Designing a nanobody against a stress-response A/B barrel domain-containing protein from Micrococcales

Target sequence: MAVFRFVPEFTSEQREHWMRLLRRLPEQIPELRGLSVGTDVLGGPASHEMAIVADFDDLEGLDAYNRHPAHQEVLRISGPVKASLATVDFEIPGES

Starting nanobody, numbered sequentially along the chain: EVQLVESGGGLVQAGGSLRLSCVASGITSSDFDGAWYRQPPGNERDWVATILLGLPRYADSVKGRFTVSRDNAKNTLYLQMNSLEPEDTATYYCWDLERAIWGQGTLVTVSS

This is the structural model for those sequences.
């Protein structure tokens, strides 16, 4: 899970193009089992601007996603325009 | 069906310049976000440059020498390569970010 704030120079139209690249990643990265991308709807004092939730079967799949060329393209675009990033990587209970 | 066709490759002496073009056919929208990669002989394909809606990104090895640009009206990406070095010798490929499609490549050879 990741949450983002961006610098103002990363325009709303550029953010939309970038989000489309994210939403296509499950088609290109087999280990990426699910992906949700959304813009914040509340706009509160603690709010970031958008979030990504990605699902994997295991940490090996997460590592494959992190190294995949399609994911690296996404990172190259966003890296210089991130004002804030926070992440949490956790296991989903209930796998039995 | 979308296809990408690269052109502009060739033989050039070190210190020279070339401009590569990548024409996207079959696109129904004016938005062509793309990247350039290159594959040196006997090596893996390496990232060179990306442009997303006027926002360019460059590999460190080409910063200040290469410029990526886009002509929306022609659905064309360009790579302007200046101050070419023998290490820039490679087949250059165009990549459509949204559709995840490669072009056929254009060979650039830089002689000393």
């Amino acid at each position: 899970m990741a949450v983002f704030r961006f610098v103002p120079e990363f325009t709303s139209e550029q953010r939309e193009h970038w989000m489309r690249l994210l939403r296509r990643l499950p088609e290109q990265i087999p280990e990426l089992r699910g992906l949700s991308v959304g813009t914040d709807v509340l706009g509160g004092p603690a709010s970031h601007e958008m979030a990504i939730v990605a699902d994997f079967d295991d940490l090996e799949g997460l590592d494959a996603y992190n190294r995949h060329p399609a994911h690296q393209e996404v990172l190259r675009i966003s890296g210089p325009v991130k004002a804030s990033l926070a992440t949490v990587d956790f296991e989903i209970p209930g796998e039995s | 069906e979308v296809q990408l066709v690269e052109s502009g490759g060739g033989l050039v002496q070190a210190g020279g310049s070339l401009r590569l073009s990548c024409v996207a056919s079959g696109i129904t929208s004016s938005d062509f976000d793309g990247a350039w990669y290159r594959q040196p002989p006997g090596n893996e394909r390496d990232w060179v440059a990306t442009i997303l809606l006027g926002l360019p990104r460059y590999a460190d090895s080409v910063k200040g020498r290469f410029t990526v640009s886009r002509d929306n009206a022609k659905n064309t990406l360009y790579l302007q390569m200046n101050s070419l070095e023998p290490e820039d010798t490679a087949t250059y490929y165009c990549w459509d970010l949204e559709r995840a499609i490669w072009g056929q490549g254009t060979l650039v050879t830089v002689s000393s």

All structures and binding outcomes here come from computation, not from measurement.

Design 1. The edit is leucine 52 to phenylalanine in CDR2, where the leucine rests against the target's Gln14, His17 and Ile77. Predicted affinity decreases, so the starting design remains the parent sequence. The ring reaches target Trp18 and Leu21, but binder Asp33, Thr50 and Leu55 lose packing, suggesting that its bulk unsettles its neighbours.

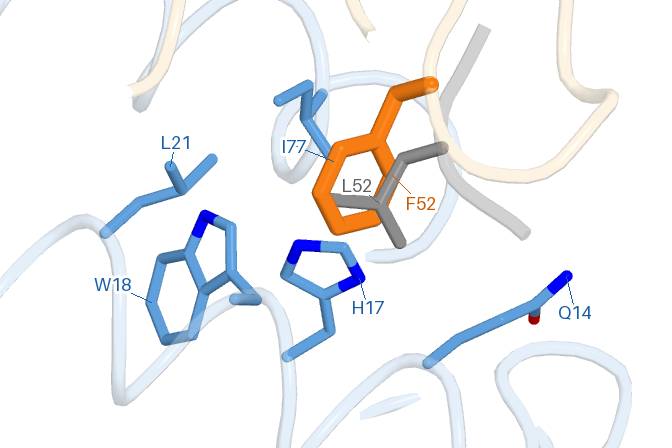
Leucine 52 to phenylalanine near target His17, Trp18, Leu21 and Ile77, with the old side chain gray, the new one orange and target residues blue. Each close-up shows one of several predicted models, with close polar atoms joined by dashes; only those that persist from model to model count as bonds in the text.

Design 2. This design changes threonine 50 to histidine, leucine 53 to threonine, arginine 57 to phenylalanine and alanine 100 to lysine. In that order, the old residues touch the target at Ile77; Glu13, Gln14 and His17; Arg76, Ile77 and Pro80; and, faintly, Arg24 and Gln28. The set is expected to hurt badly and is dropped. No reliable binding pose emerges, and no single edit can be blamed.

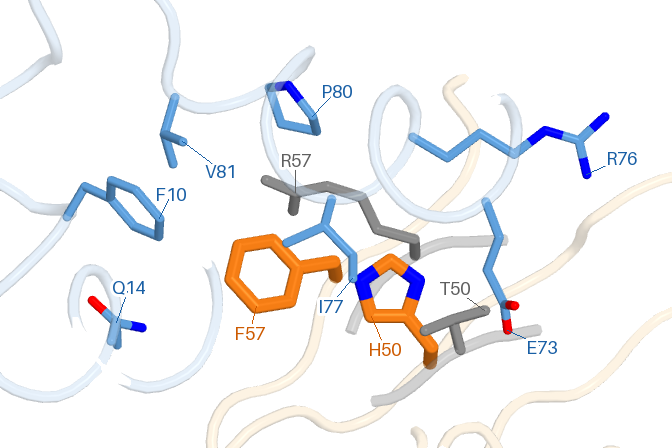
Arginine 57 to phenylalanine and threonine 50 to histidine, with target Glu73, Arg76, Ile77 and Pro80.

Design 3. The edit is arginine 57 to tyrosine in CDR2. The arginine lies against target Arg76, Ile77 and Pro80, hydrogen-bonding to the backbone of the first two. Predicted affinity decreases sharply, and the parent sequence stays. The model cannot place the binder with confidence, perhaps because this sequence depends on those bonds.

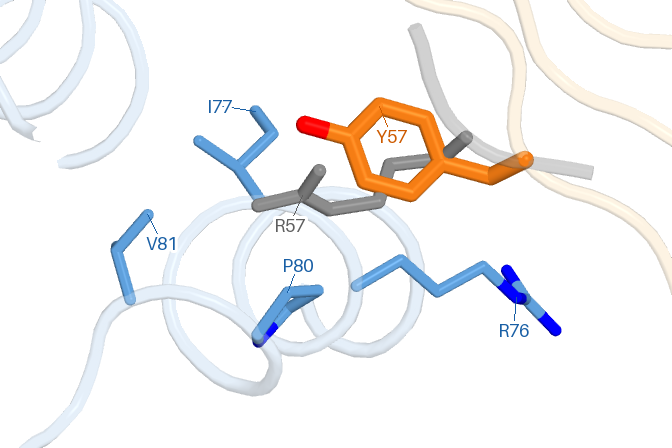
Arginine 57 to tyrosine beside target Arg76, Ile77 and Pro80.

Design 4. Next comes leucine 55 to arginine, at a CDR2 position touching the target's Phe10. This is expected to hurt greatly and is not kept. The pose becomes uncertain; a charged side chain may suit this nonpolar contact poorly.

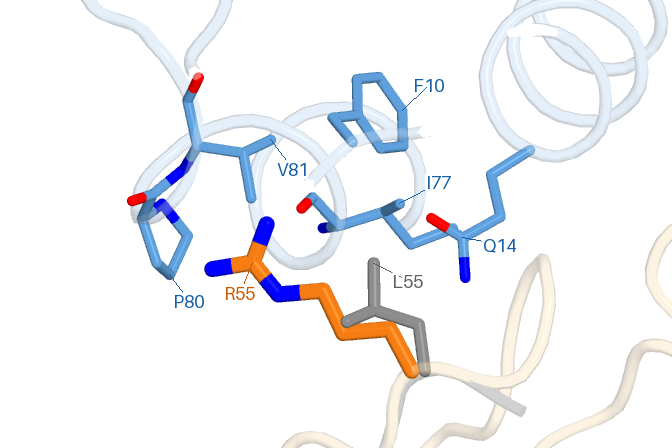
Leucine 55 to arginine, overlaid on the parent sequence's pose near target Phe10 and Gln14.

Design 5. The edits are aspartate 33 to glutamate, leucine 52 to phenylalanine, arginine 57 to tyrosine and glutamate 98 to aspartate. Asp33 in CDR1 hydrogen-bonds to target His17, Leu52 and Arg57 share target Ile77, and Glu98 in CDR3 has a salt bridge to target Arg20 and a backbone bond to Arg24. Predicted affinity increases, and this becomes the parent sequence. Phe52 adds target Trp18 and Leu21 to the leucine's contacts, Tyr57 covers Arg76, Ile77 and Pro80, and Glu33 only packs against His17. Asp98 now forms a salt bridge with target Arg24 and hydrogen-bonds to His17 and, through backbone, Gln28. Both aromatic edits hurt alone, so their value appears to depend on the combination.

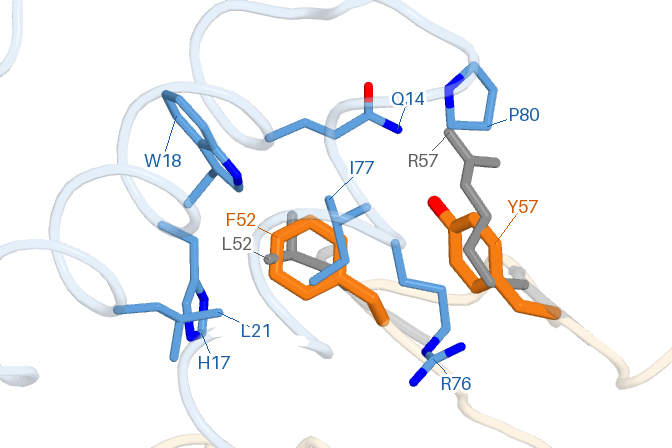
Leucine 52 to phenylalanine and arginine 57 to tyrosine, with target Trp18, Leu21, Ile77 and Pro80.

Design 6. This design combines glutamate 33 to asparagine, proline 56 to leucine, tyrosine 57 to asparagine and aspartate 98 to glutamate. Glu33 touches target His17, Pro56 has no stable partner, and Tyr57 and Asp98 make the contacts just described. Predicted affinity decreases steeply, so all are discarded. Asn33 hardly reaches the target, Leu56 stays clear of it, Asn57 gives up packing on Arg76 and Ile77, and Glu98 loses Leu21 and Gln28. These losses may add up.

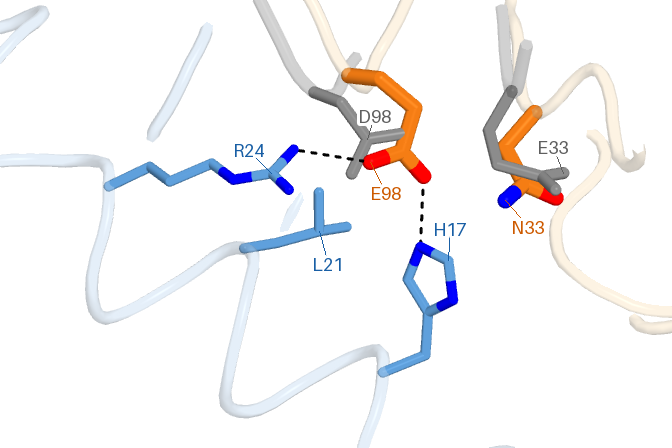
Aspartate 98 to glutamate and glutamate 33 to asparagine, with target His17, Leu21 and Arg24.

Design 7. The edits are leucine 53 to lysine, aspartate 98 to asparagine, arginine 99 to tyrosine and alanine 100 to leucine. Leu53 contacts target Glu13, Gln14 and His17, Asp98 pairs with Arg24, and Arg99 and Ala100 lie by Gln28. Together they are expected to hurt severely, leaving the parent sequence unchanged. There is no dependable pose, and removing the charge facing target Arg24 is one possible cause.

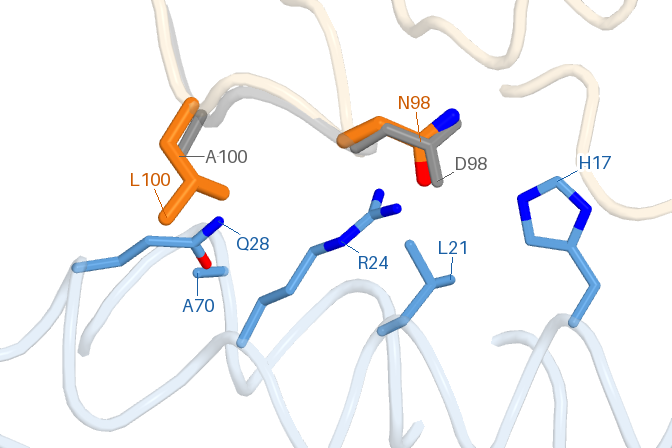
Aspartate 98 to asparagine and alanine 100 to leucine, overlaid on the parent sequence's pose near target Arg24 and Gln28.

Design 8. Leucine 55 to arginine returns, now that the leucine only grazes target Gln14. Predicted affinity decreases, and the edit is dropped. The arginine merely brushes target Gln14 and Val81, so contacts do not explain the decline.

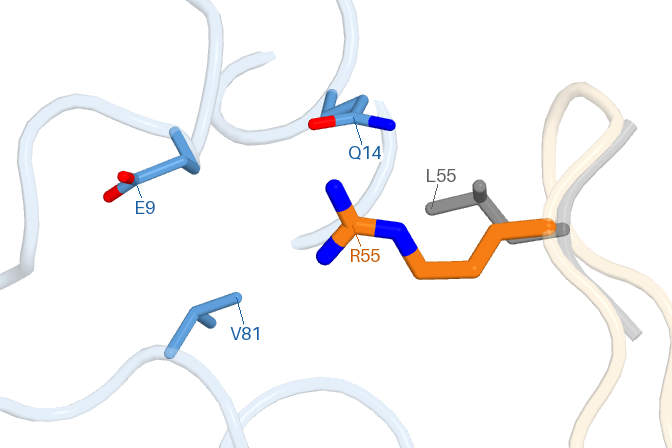
Leucine 55 to arginine near target Glu9, Gln14 and Val81.

Design 9. This design changes alanine 35 to methionine, phenylalanine 52 to leucine, tyrosine 57 to serine and alanine 100 to serine. Ala35 skims target Glu73, both rings press on Ile77 and its surroundings, and Ala100 touches Gln28. A large decrease in predicted affinity follows, and the parent sequence stands. The binder finds no clear placement, plausibly because both rings are gone.

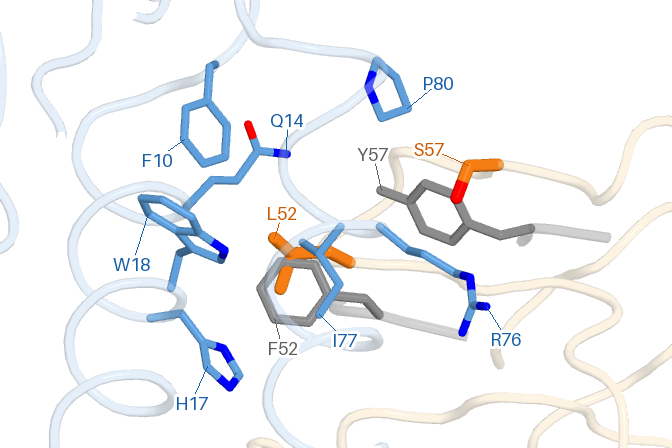
Phenylalanine 52 to leucine and tyrosine 57 to serine, with target Trp18, Ile77 and Pro80.

Design 10. The edit is threonine 50 to serine in CDR2, where the threonine both touches and hydrogen-bonds to target Glu73. It is expected to hurt greatly and is set aside. The pose is unreliable even though serine retains a hydroxyl, so threonine's methyl may help orient that group.

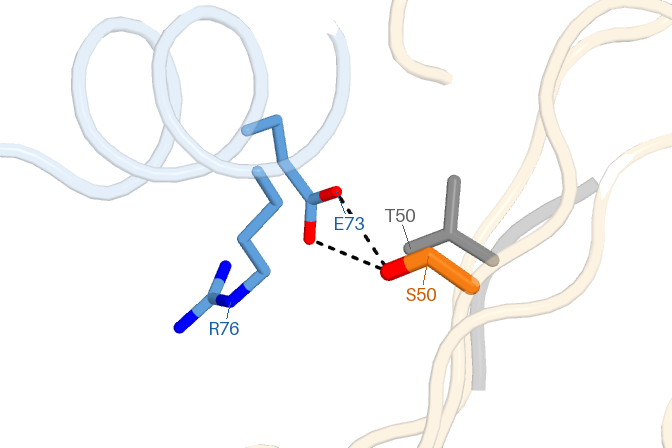
Threonine 50 to serine beside target Glu73 and Arg76.

Design 11. The edits are leucine 53 to lysine, leucine 55 to histidine, leucine 97 to asparagine and aspartate 98 to histidine. Leu53 and Leu55 sit by target Gln14, Leu97 touches Leu21 and Glu73, and Asp98 binds His17 and Arg24. Predicted affinity decreases heavily, and none is kept. No convincing complex forms, perhaps because nonpolar packing and a salt bridge are sacrificed together.

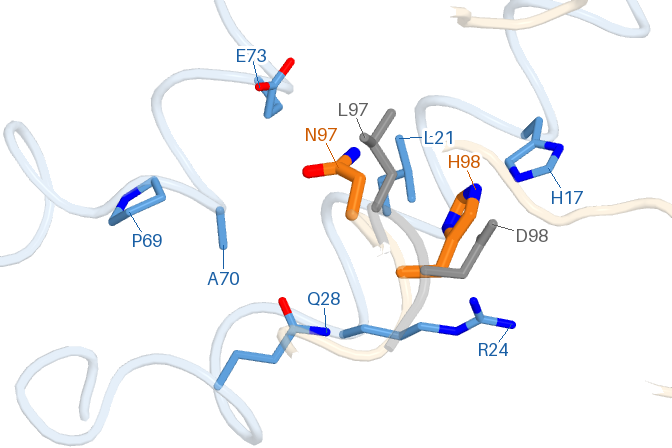
Leucine 97 to asparagine and aspartate 98 to histidine, overlaid on the parent sequence's pose near target Leu21, Arg24 and Glu73.

Design 12. Here the edit is phenylalanine 52 to threonine, replacing the ring that meets target Gln14, His17, Trp18, Leu21 and Ile77. This is expected to hurt badly, so the ring stays. The pose is left in doubt; threonine is probably too small and polar to fill this largely hydrophobic patch.

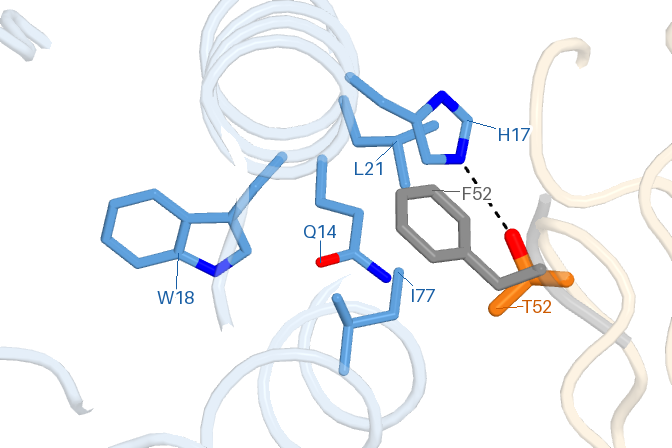
Phenylalanine 52 to threonine among target His17, Trp18, Leu21 and Ile77.

Design 13. The edit is proline 56 to leucine, at a CDR2 position without a lasting target contact. It is expected to help, and the design becomes the parent sequence. Leu56 also stays off the target, but Leu53 regains a backbone bond to target Gln14, Leu55 packs there too, and framework Tyr37 packs against Glu73. Meanwhile Glu33 loses its packing on target His17, and Leu97 on Leu21. Removing proline's backbone constraint may let the loop settle better.

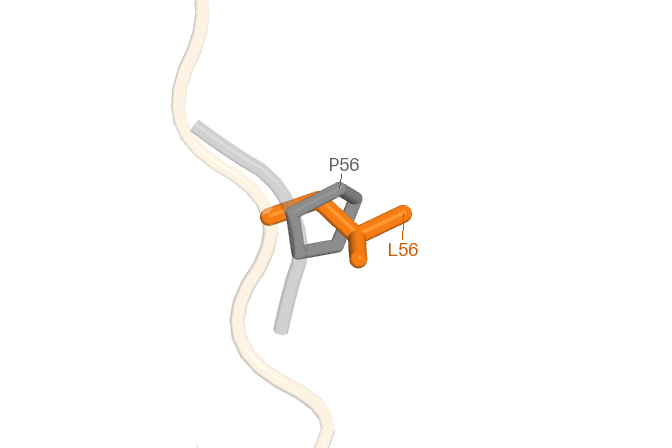
Proline 56 to leucine, with no target residue near enough to draw.

Design 14. The edit is aspartate 98 to isoleucine, replacing the partner of target His17, Arg24 and Gln28. Predicted affinity decreases sharply, and the aspartate is retained. Isoleucine makes only backbone bonds, to target Arg24 and Gln28. The salt bridge and the His17 bond vanish, suggesting that this site needs a carboxylate.

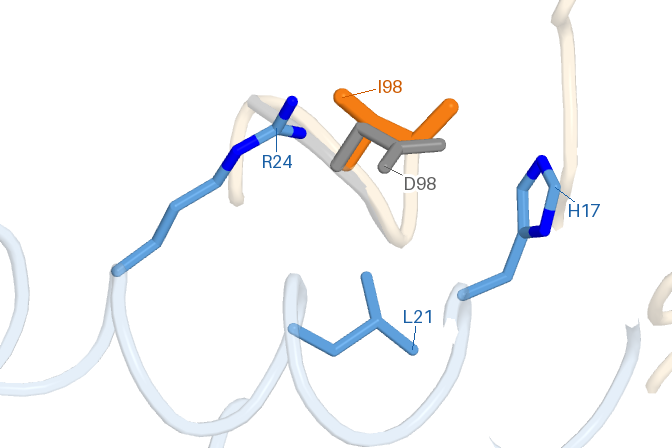
Aspartate 98 to isoleucine near target His17, Leu21 and Arg24.

Design 15. The edit is tyrosine 57 to asparagine. The tyrosine covers target Arg76, Ile77 and Pro80 and now bonds to the Ile77 backbone. The change is expected to hurt greatly and is dropped. Asparagine bonds to the target's Arg76 backbone but loses the packing, which a hydrogen bond apparently cannot replace.

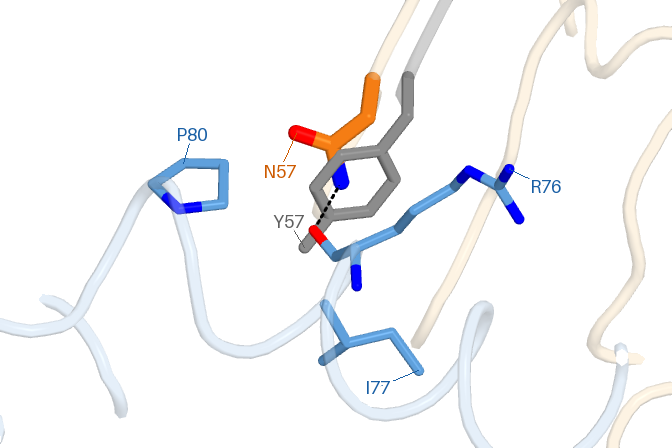
Tyrosine 57 to asparagine beside target Arg76, Ile77 and Pro80.

Design 16. This design combines threonine 50 to asparagine, tyrosine 57 to phenylalanine, aspartate 98 to asparagine and arginine 99 to serine. The old residues respectively bond to target Glu73, Ile77 and Arg24, and graze Gln28. Predicted affinity decreases steeply, and the parent sequence holds. No trustworthy pose results, possibly because several polar anchors change at once.

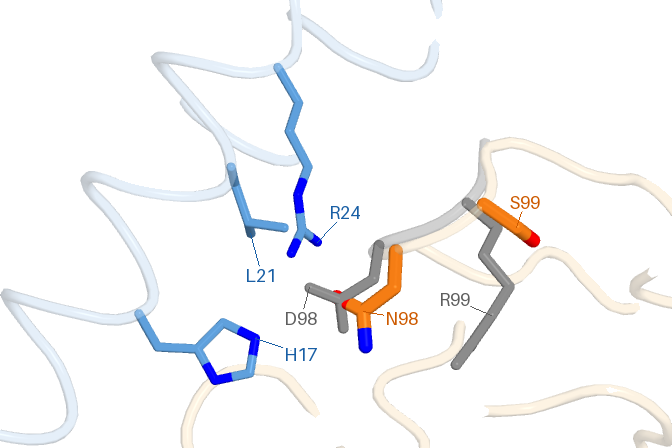
Aspartate 98 to asparagine and arginine 99 to serine, overlaid on the parent sequence's pose near target His17 and Arg24.

The best overall is design 13, carrying Glu33, Phe52, Leu56, Tyr57 and Asp98. Its predicted affinity is far above the start's, and its interface is modelled with moderate confidence.

Final sequence: EVQLVESGGGLVQAGGSLRLSCVASGITSSDFEGAWYRQPPGNERDWVATIFLGLLYYADSVKGRFTVSRDNAKNTLYLQMNSLEPEDTATYYCWDLDRAIWGQGTLVTVSS

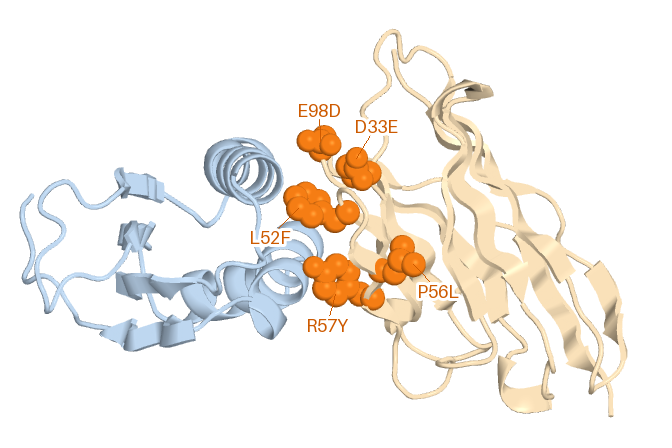
The final complex, with the target pale blue, the binder pale orange and side chains that differ from the start as orange spheres.

The predictions favor aromatic packing flanked by polar anchors on the target's helices. Binder Phe52 fills the patch around target Trp18, Leu21 and Ile77, while Tyr57 covers Arg76, Ile77 and Pro80, although these rings were gained only together and alongside Glu33 and Asp98. Position 98 favors an acid facing target His17 and Arg24, and position 50 a threonine bonding to Glu73. Leucines at 53 and 55 pack near target Gln14, and leucine at 56 appears to help indirectly. The predictions argue against small polar residues at 52 or 57, arginine at 55, serine at 50 and removing the charge at 98.